Client: What are the two sequences?

Consultant: The target is a PaaI family thioesterase from Eubacteriales: MKRLNPAHTNALLDMINQAPYFRLLSMEMRELGLGHACLEVDLDKKHHNPFGTVHGGVIASVIDTVTFWAIYGDLEEDSGFTSLDCTVNNLGAINKGRLIAKGKRIKTGRSVCIAEAKVEDESGRLLAFGTSKQMVVRGIQTIDHAIQSLGNPPLPPKFIFEAD

The starting binder is a nanobody: QVQLQESGGGLVQAGGSLRLSCAASGTDIEDLNMGWYRQAPGKERELVAGIYRKTDIYYADSVKSRFTISRDNAKNTVYLQMNSLKPEDTAVYYCAAYMSKYSPRFYWGQGTQVTVSS

The two are predicted to dock like this:
Amino acid sequence: MKRLNPAHTNALLDMINQAPYFRLLSMEMRELGLGHACLEVDLDKKHHNPFGTVHGGVIASVIDTVTFWAIYGDLEEDSGFTSLDCTVNNLGAINKGRLIAKGKRIKTGRSVCIAEAKVEDESGRLLAFGTSKQMVVRGIQTIDHAIQSLGNPPLPPKFIFEAD
Amino acid sequence: QVQLQESGGGLVQAGGSLRLSCAASGTDIEDLNMGWYRQAPGKERELVAGIYRKTDIYYADSVKSRFTISRDNAKNTVYLQMNSLKPEDTAVYYCAAYMSKYSPRFYWGQGTQVTVSS
Repeated sequence: MKRLNPAHTNALLDMINQAPYFRLLSMEMRELGLGHACLEVDLDKKHHNPFGTVHGGVIASVIDTVTFWAIYGDLEEDSGFTSLDCTVNNLGAINKGRLIAKGKRIKTGRSVCIAEAKVEDESGRLLAFGTSKQMVVRGIQTIDHAIQSLGNPPLPPKFIFEAD
Repeated sequence: QVQLQESGGGLVQAGGSLRLSCAASGTDIEDLNMGWYRQAPGKERELVAGIYRKTDIYYADSVKSRFTISRDNAKNTVYLQMNSLKPEDTAVYYCAAYMSKYSPRFYWGQGTQVTVSS
């Protein structure tokens, strides 16, 4: 029986979190599994718009990112994604503290996958929600490409096979 | 500064054993993702064994049941016990760790040579 390898997903979190855009926004992926992901941002002045609240672009980046990785576990090892859209609904303002984003798979089709995300503050107040659509592509935007781009050590295999 | 130093390599006959050590300085290794990698001449570096979070361990199929990875937090050291060594295990062995507080976030040791004679 093919299963998502926990050693792979744990190592993958480390690889994702070293990405330059993650460091730019102080994003930290905290969980990644089958059909879900959790991403956090410790807020700082660099995230502010001129009005002293968190820039809407930060929220959009968080939703785009967490929805992308929420469907990663559904892909075969030689497949990647390319983004088709990202929809963001801003519902509340925040100026400090931590963003907590949880992505959840809605549907994994043969060619198109859809995920949703909610963004909350530390008290559980809903700040935003959104969705994204991704197209499955073979041989493009794969984990091997990310390993090479980031100079990351090789990862454990994505799947492990166990007898039923 | 954070440094990883491997030791314990050497020349050994087939069927023998070696224990590699990876001592860390400049950071605690508790709960870090750490791994042993090897590179034979003319080949790419490959993952041999890894310890992820506290208890998730991976072994490459080629070393499963013969190699054991372990971590001693008190000594700030990760070990690779290599038993039943084969000539195919000949390589430079590297230790690597992920350290989220630092830049760069991945650190490599300088490597230790393991040579298994037939």

Client: Where do they meet?

Consultant: Mainly along the target's helix from Pro6 to Gln18 and its proline-rich loop from Gly151 to Pro157. Numbering is sequential along each chain, with no antibody scheme. All structures and binding changes here are computed, not observed. Each variant is compared with the reference, the best design so far.

Client: What about glutamine in place of Tyr52 and serine in place of Asp56, both in the binder's CDR2?

Consultant: The pair is predicted to weaken binding greatly. Tyr52 lies against the target's Ala7, Ala11 and Pro156, and Asp56 hydrogen-bonds to its Asn10. The variant has no reliable placement, and either replacement could be responsible.

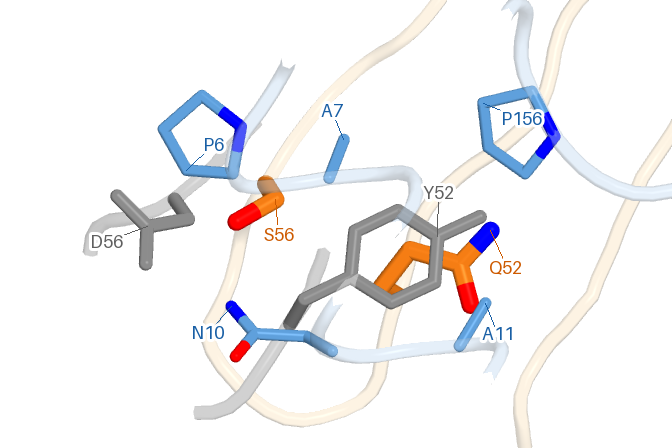
Glutamine 52 and serine 56 with the target's Ala7, Asn10, Ala11 and Pro156; close-ups show old side chains gray, new ones orange and target residues blue. Dashes in these pictures mark polar contacts in a single prediction; the text counts only contacts that most of the models share.

Client: Methionine in place of Tyr58, also in CDR2?

Consultant: Predicted binding weakens sharply, and the pose becomes uncertain. Tyr58 rests on the target's Pro156 and Pro157. Flat aromatic rings stack well on proline, which flexible methionine probably cannot imitate.

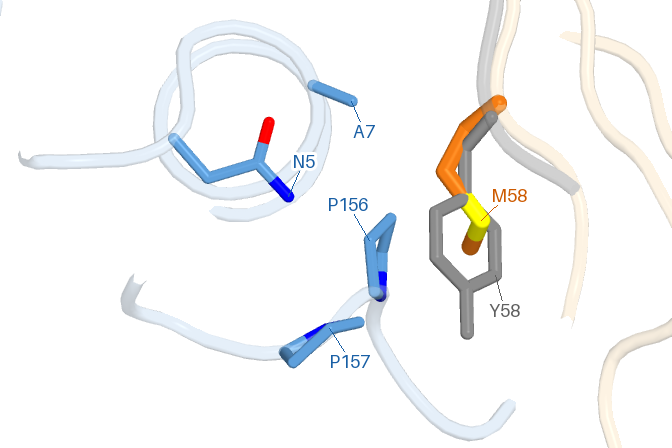
Methionine 58, overlaid on the earlier pose, with the target's Pro156 and Pro157.

Client: In CDR3, arginine in place of Tyr98 and glycine in place of Arg105?

Consultant: That is predicted to weaken binding. Position 98 trades packing on the target's Asp14 for contact with Gln18 and a hydrogen bond to Asn152. Arg105 packs against the target's Gln18 and like-charged Arg23 and forms a salt bridge with Glu28, whereas glycine only grazes Gln18. Either loss might matter.

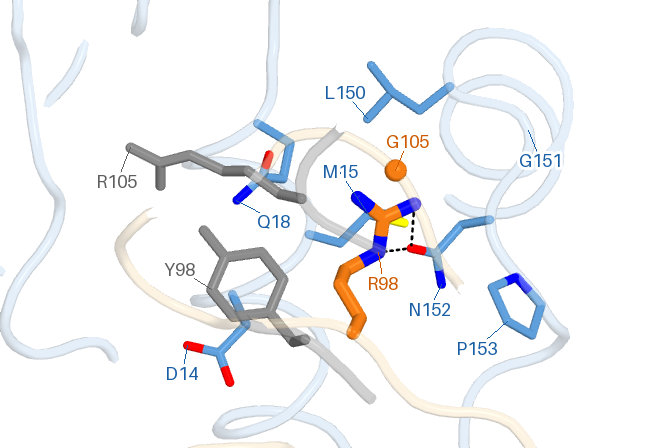
Arginine 98 and glycine 105 with the target's Asp14, Gln18 and Asn152.

Client: Tyrosine in place of both Arg53 in CDR2 and Phe106 in CDR3?

Consultant: Binding is predicted to weaken severely. In the reference, Arg53 touches the target's Asn10, and Phe106 its Gln18, Asn152 and Pro153. No dependable pose remains to separate the effects.

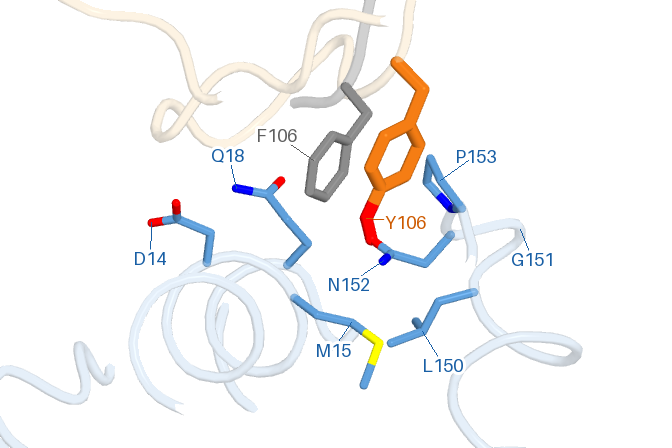
Tyrosine 106 with the target's Gln18, Asn152 and Pro153.

Client: Phenylalanine in place of Arg53, with serine in place of Tyr98?

Consultant: These are predicted to weaken binding greatly, leaving the docking unresolved. One removes a positive charge beside the target's Asn10, the other a ring against its Asp14. Both are plausible costs.

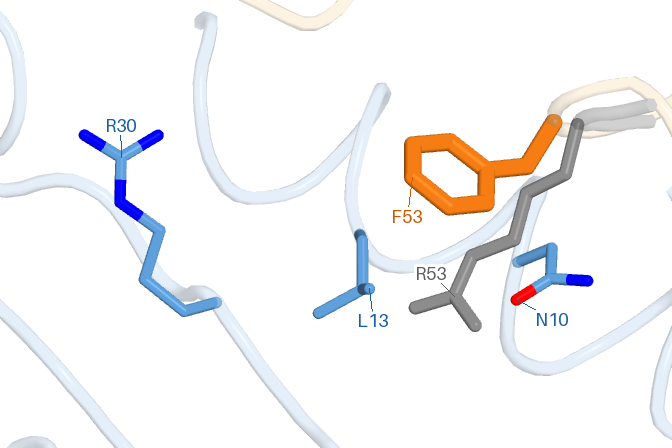
Phenylalanine 53, overlaid on the earlier pose, with the target's Asn10, Leu13 and Arg30.

Client: Histidine in place of Tyr52, alone?

Consultant: Predicted binding is far weaker, with no settled pose. Histidine is aromatic but smaller and more polar, so the target's Ala7, Ala11 and Pro156 seem to need a larger, greasier ring.

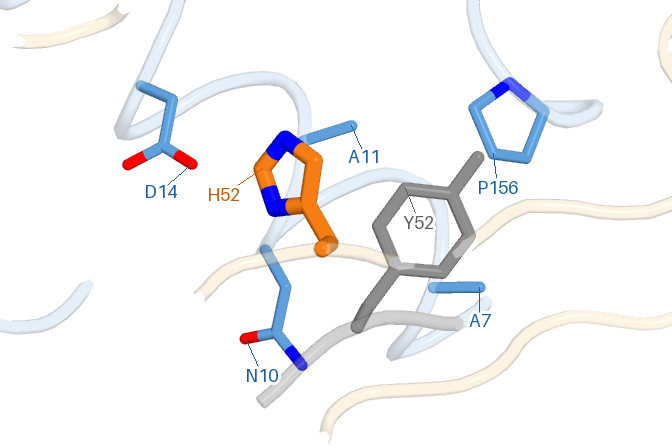
Histidine 52 with the target's Ala7, Ala11 and Pro156.

Client: Asparagine in place of Tyr52 and threonine in place of Arg53?

Consultant: The prediction is much weaker binding, without a trustworthy pose. Both side chains shorten, probably leaving the target's helix poorly covered around Ala7, Asn10 and Ala11.

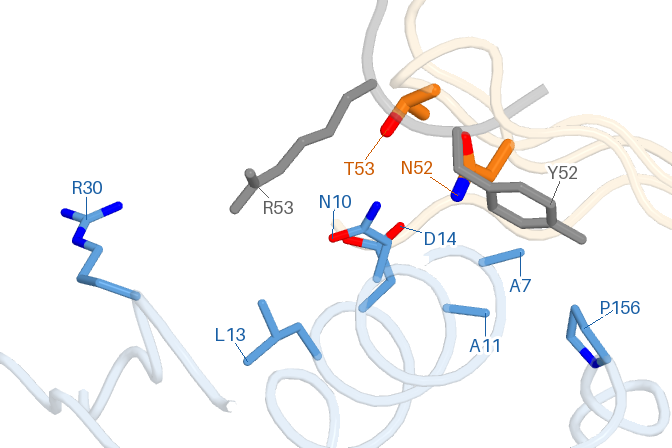
Asparagine 52 and threonine 53 with the target's Ala7, Asn10 and Ala11.

Client: Threonine in place of Asp56, with tyrosine in place of Phe106?

Consultant: This pair is predicted to strengthen binding and becomes the reference. Position 56 exchanges its hydrogen bond to the target's Asn10 for packing on Pro6 and Ala7, which may suit threonine's methyl group. Tyr106 keeps only the Pro153 contact, and the binder's Arg105 leaves the target's Gln18 and Arg23. Credit cannot be divided, but tyrosine is tolerated here, casting suspicion on its earlier partner, Tyr53.

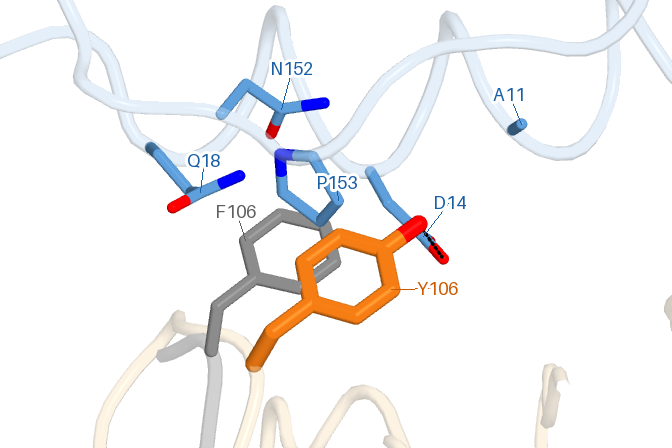
Tyrosine 106 with the target's Gln18, Asn152 and Pro153.

Client: Aspartate in place of both Asn33 in CDR1 and Tyr52?

Consultant: That is predicted to weaken binding drastically, and no clear pose emerges. Asn33 hydrogen-bonds to the target's Asp14, which aspartate would probably repel. Meanwhile, a charge replaces the ring on the target's alanines and Pro156.

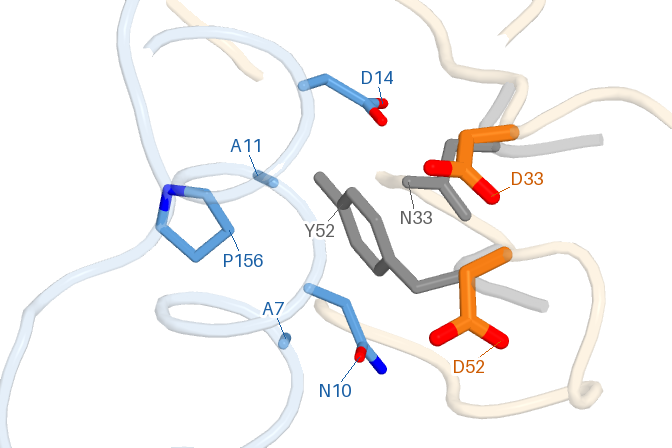
Aspartates 33 and 52, overlaid on the earlier pose, with the target's Ala11, Asp14 and Pro156.

Client: Valine in place of Arg53 and leucine in place of Arg105?

Consultant: A large weakening is predicted, with the placement in doubt. Arg105 now has no steady partner, so losing Arg53 against the target's Asn10 is the likelier cause, though unproven.

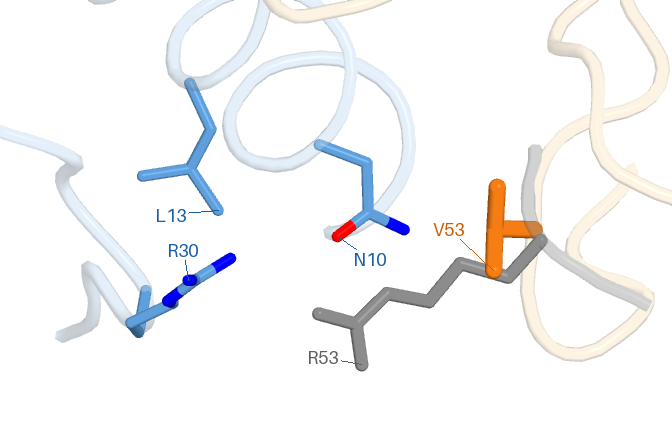
Valine 53 with the target's Asn10, Leu13 and Arg30.

Client: Leucine in place of Asn33?

Consultant: By itself, it is predicted to weaken binding greatly, and the pose is unreliable. Leucine is similar in size but cannot hydrogen-bond to the target's Asp14, suggesting that the amide matters.

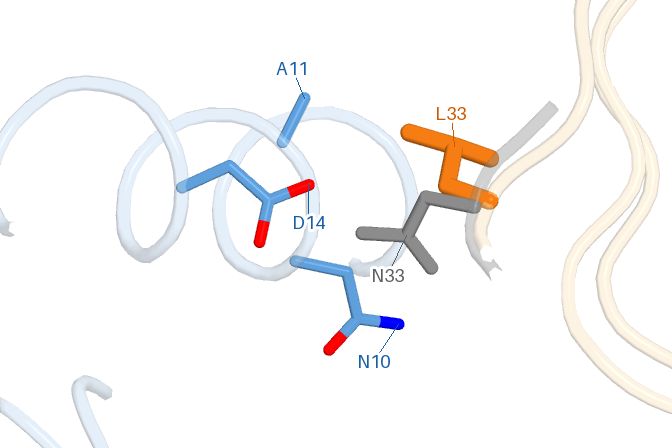
Leucine 33, overlaid on the earlier pose, with the target's Asn10, Ala11 and Asp14.

Client: Leucine in place of Thr56, and phenylalanine in place of Pro104 in CDR3?

Consultant: Predicted binding weakens steeply. Leu56 keeps the target's Pro6 and Ala7 and adds Asn10, while position 104 goes from brushing its Gln18 to resting on Pro20. These contacts don't explain the loss; removing proline might loosen the loop.

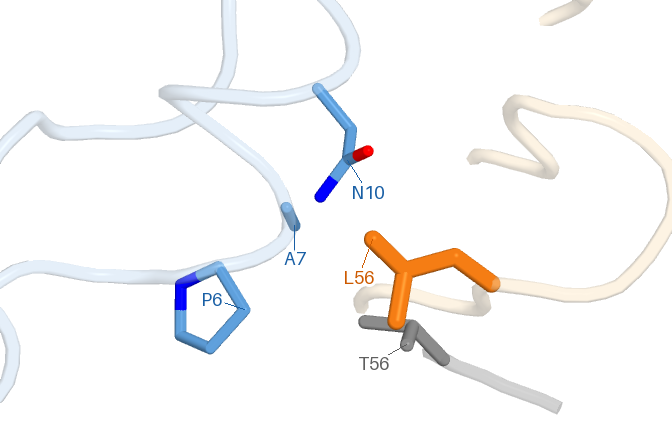
Leucine 56 with the target's Pro6, Ala7 and Asn10.

Client: Serine in place of Thr56 and arginine in place of Tyr98?

Consultant: Together they are predicted to weaken binding greatly, with no convincing pose. Serine lacks threonine's methyl for the target's Pro6 and Ala7, and arginine removes the ring on Asp14, although its charge might seem suitable there.

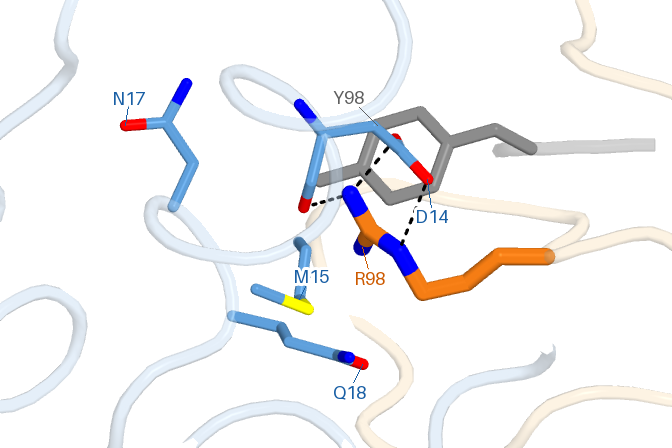
Arginine 98 with the target's Asp14, Met15 and Gln18.

Client: Asparagine in place of Tyr52, with isoleucine in place of Arg105?

Consultant: Again binding is predicted to be much weaker, and the pose uncertain. With Arg105 lacking steady contact, the likelier cause is losing the ring against the target's Ala7, Ala11 and Pro156.

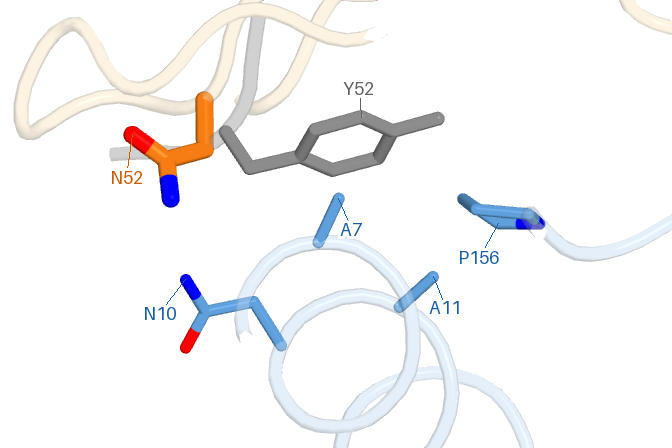
Asparagine 52, overlaid on the earlier pose, with the target's Ala7, Ala11 and Pro156.

Client: Glycine in place of Met99, in CDR3?

Consultant: This is predicted to strengthen binding, and it becomes the reference. Methionine has no lasting target contact, whereas glycine's backbone hydrogen-bonds to the target's Gln18, perhaps because the loop can bend closer. The binder's Tyr58 also gains contact with the target's Ala7.

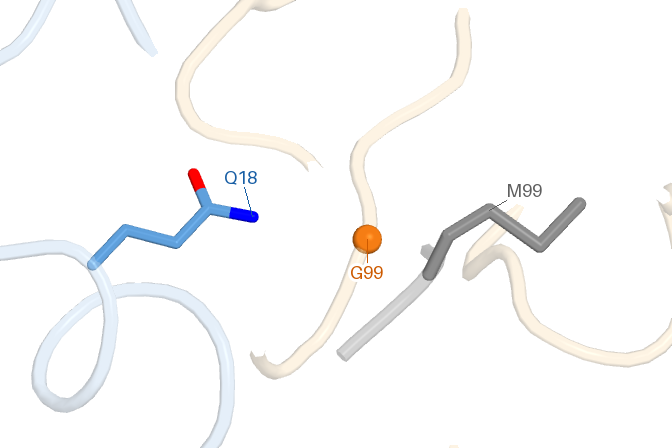
Glycine 99 with the target's Gln18.

Client: Valine in place of Ile29, in CDR1?

Consultant: Predicted binding is essentially unchanged, so the reference stays. Neither side chain steadily touches the target. The binder's Tyr52 and Tyr58 lose contact with the target's Asn10 and Ala7 respectively, at no evident cost.

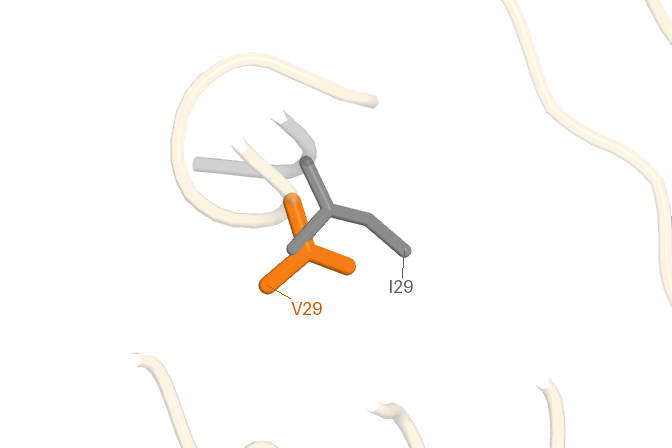
Valine 29, with no target residue close enough to draw.

Client: Valine in place of Thr56 and glycine in place of Arg105?

Consultant: The combination is predicted to strengthen binding and is kept. Thr56 by now packs on the target's Ala7 and Asn10; valine preserves that but drops a hydrogen bond to Asn10. Unlike the disengaged arginine, Gly105 bonds to the target's Gln18 through its backbone. The binder's Arg53, Tyr98 and Lys101 gain the target's Leu13, Leu155 and Glu28 respectively, while its Tyr52 leaves Asn10. Neither replacement is isolated, and glycine's earlier setback may reflect its partner, Arg98, or the different reference.

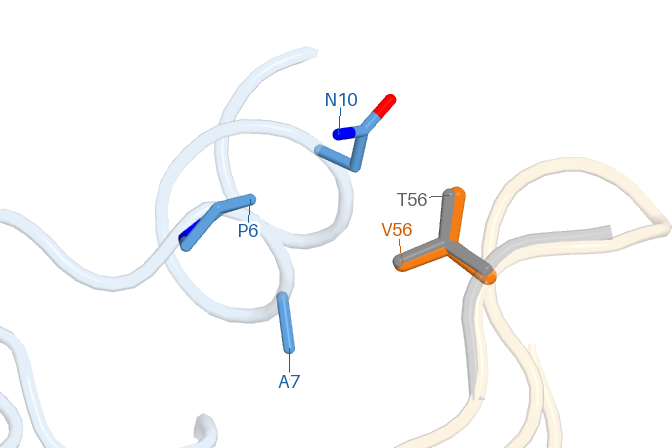
Valine 56 with the target's Pro6, Ala7 and Asn10.

Client: Which design is best overall?

Consultant: That one, carrying Val56, Gly99, Gly105 and Tyr106. Its modelled interface is confident, and it is predicted to bind far more strongly than the start: QVQLQESGGGLVQAGGSLRLSCAASGTDIEDLNMGWYRQAPGKERELVAGIYRKTVIYYADSVKSRFTISRDNAKNTVYLQMNSLKPEDTAVYYCAAYGSKYSPGYYWGQGTQVTVSS

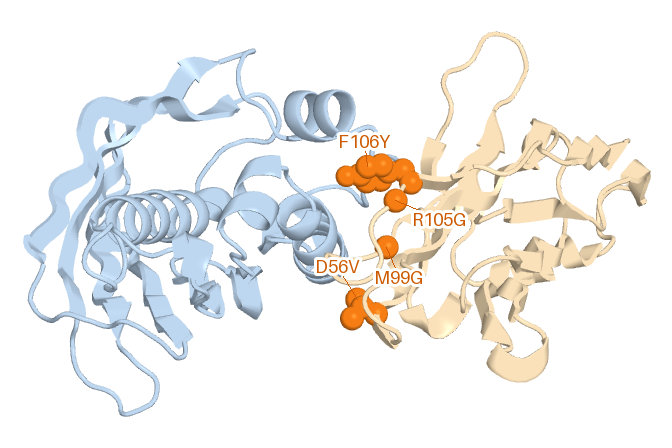
The final complex, target pale blue and binder pale orange, with side chains that differ from the start as orange spheres.

Client: So what does this target want?

Consultant: The predictions favor large aromatics on its alanines and prolines: the binder's Tyr52 and Tyr58 around Pro156, and Tyr98, Tyr106 and the framework's Tyr37 and Trp108 around Pro153. The target's Asp14 suits a hydrogen bond from the binder's Asn33 and a salt bridge from Arg53. Its Gln18 takes backbone hydrogen bonds from glycines at 99 and 105, and its Glu28 pairs with the binder's Lys101 and Tyr102. A small branched side chain at 56 fits against the target's Ala7 and Asn10.

The predictions argue against shrinking the binder's Tyr52, removing the ring at 58 or making 33 hydrophobic. Replacing Arg53, Tyr98 or Pro104 also looks risky, though that evidence comes only from paired replacements.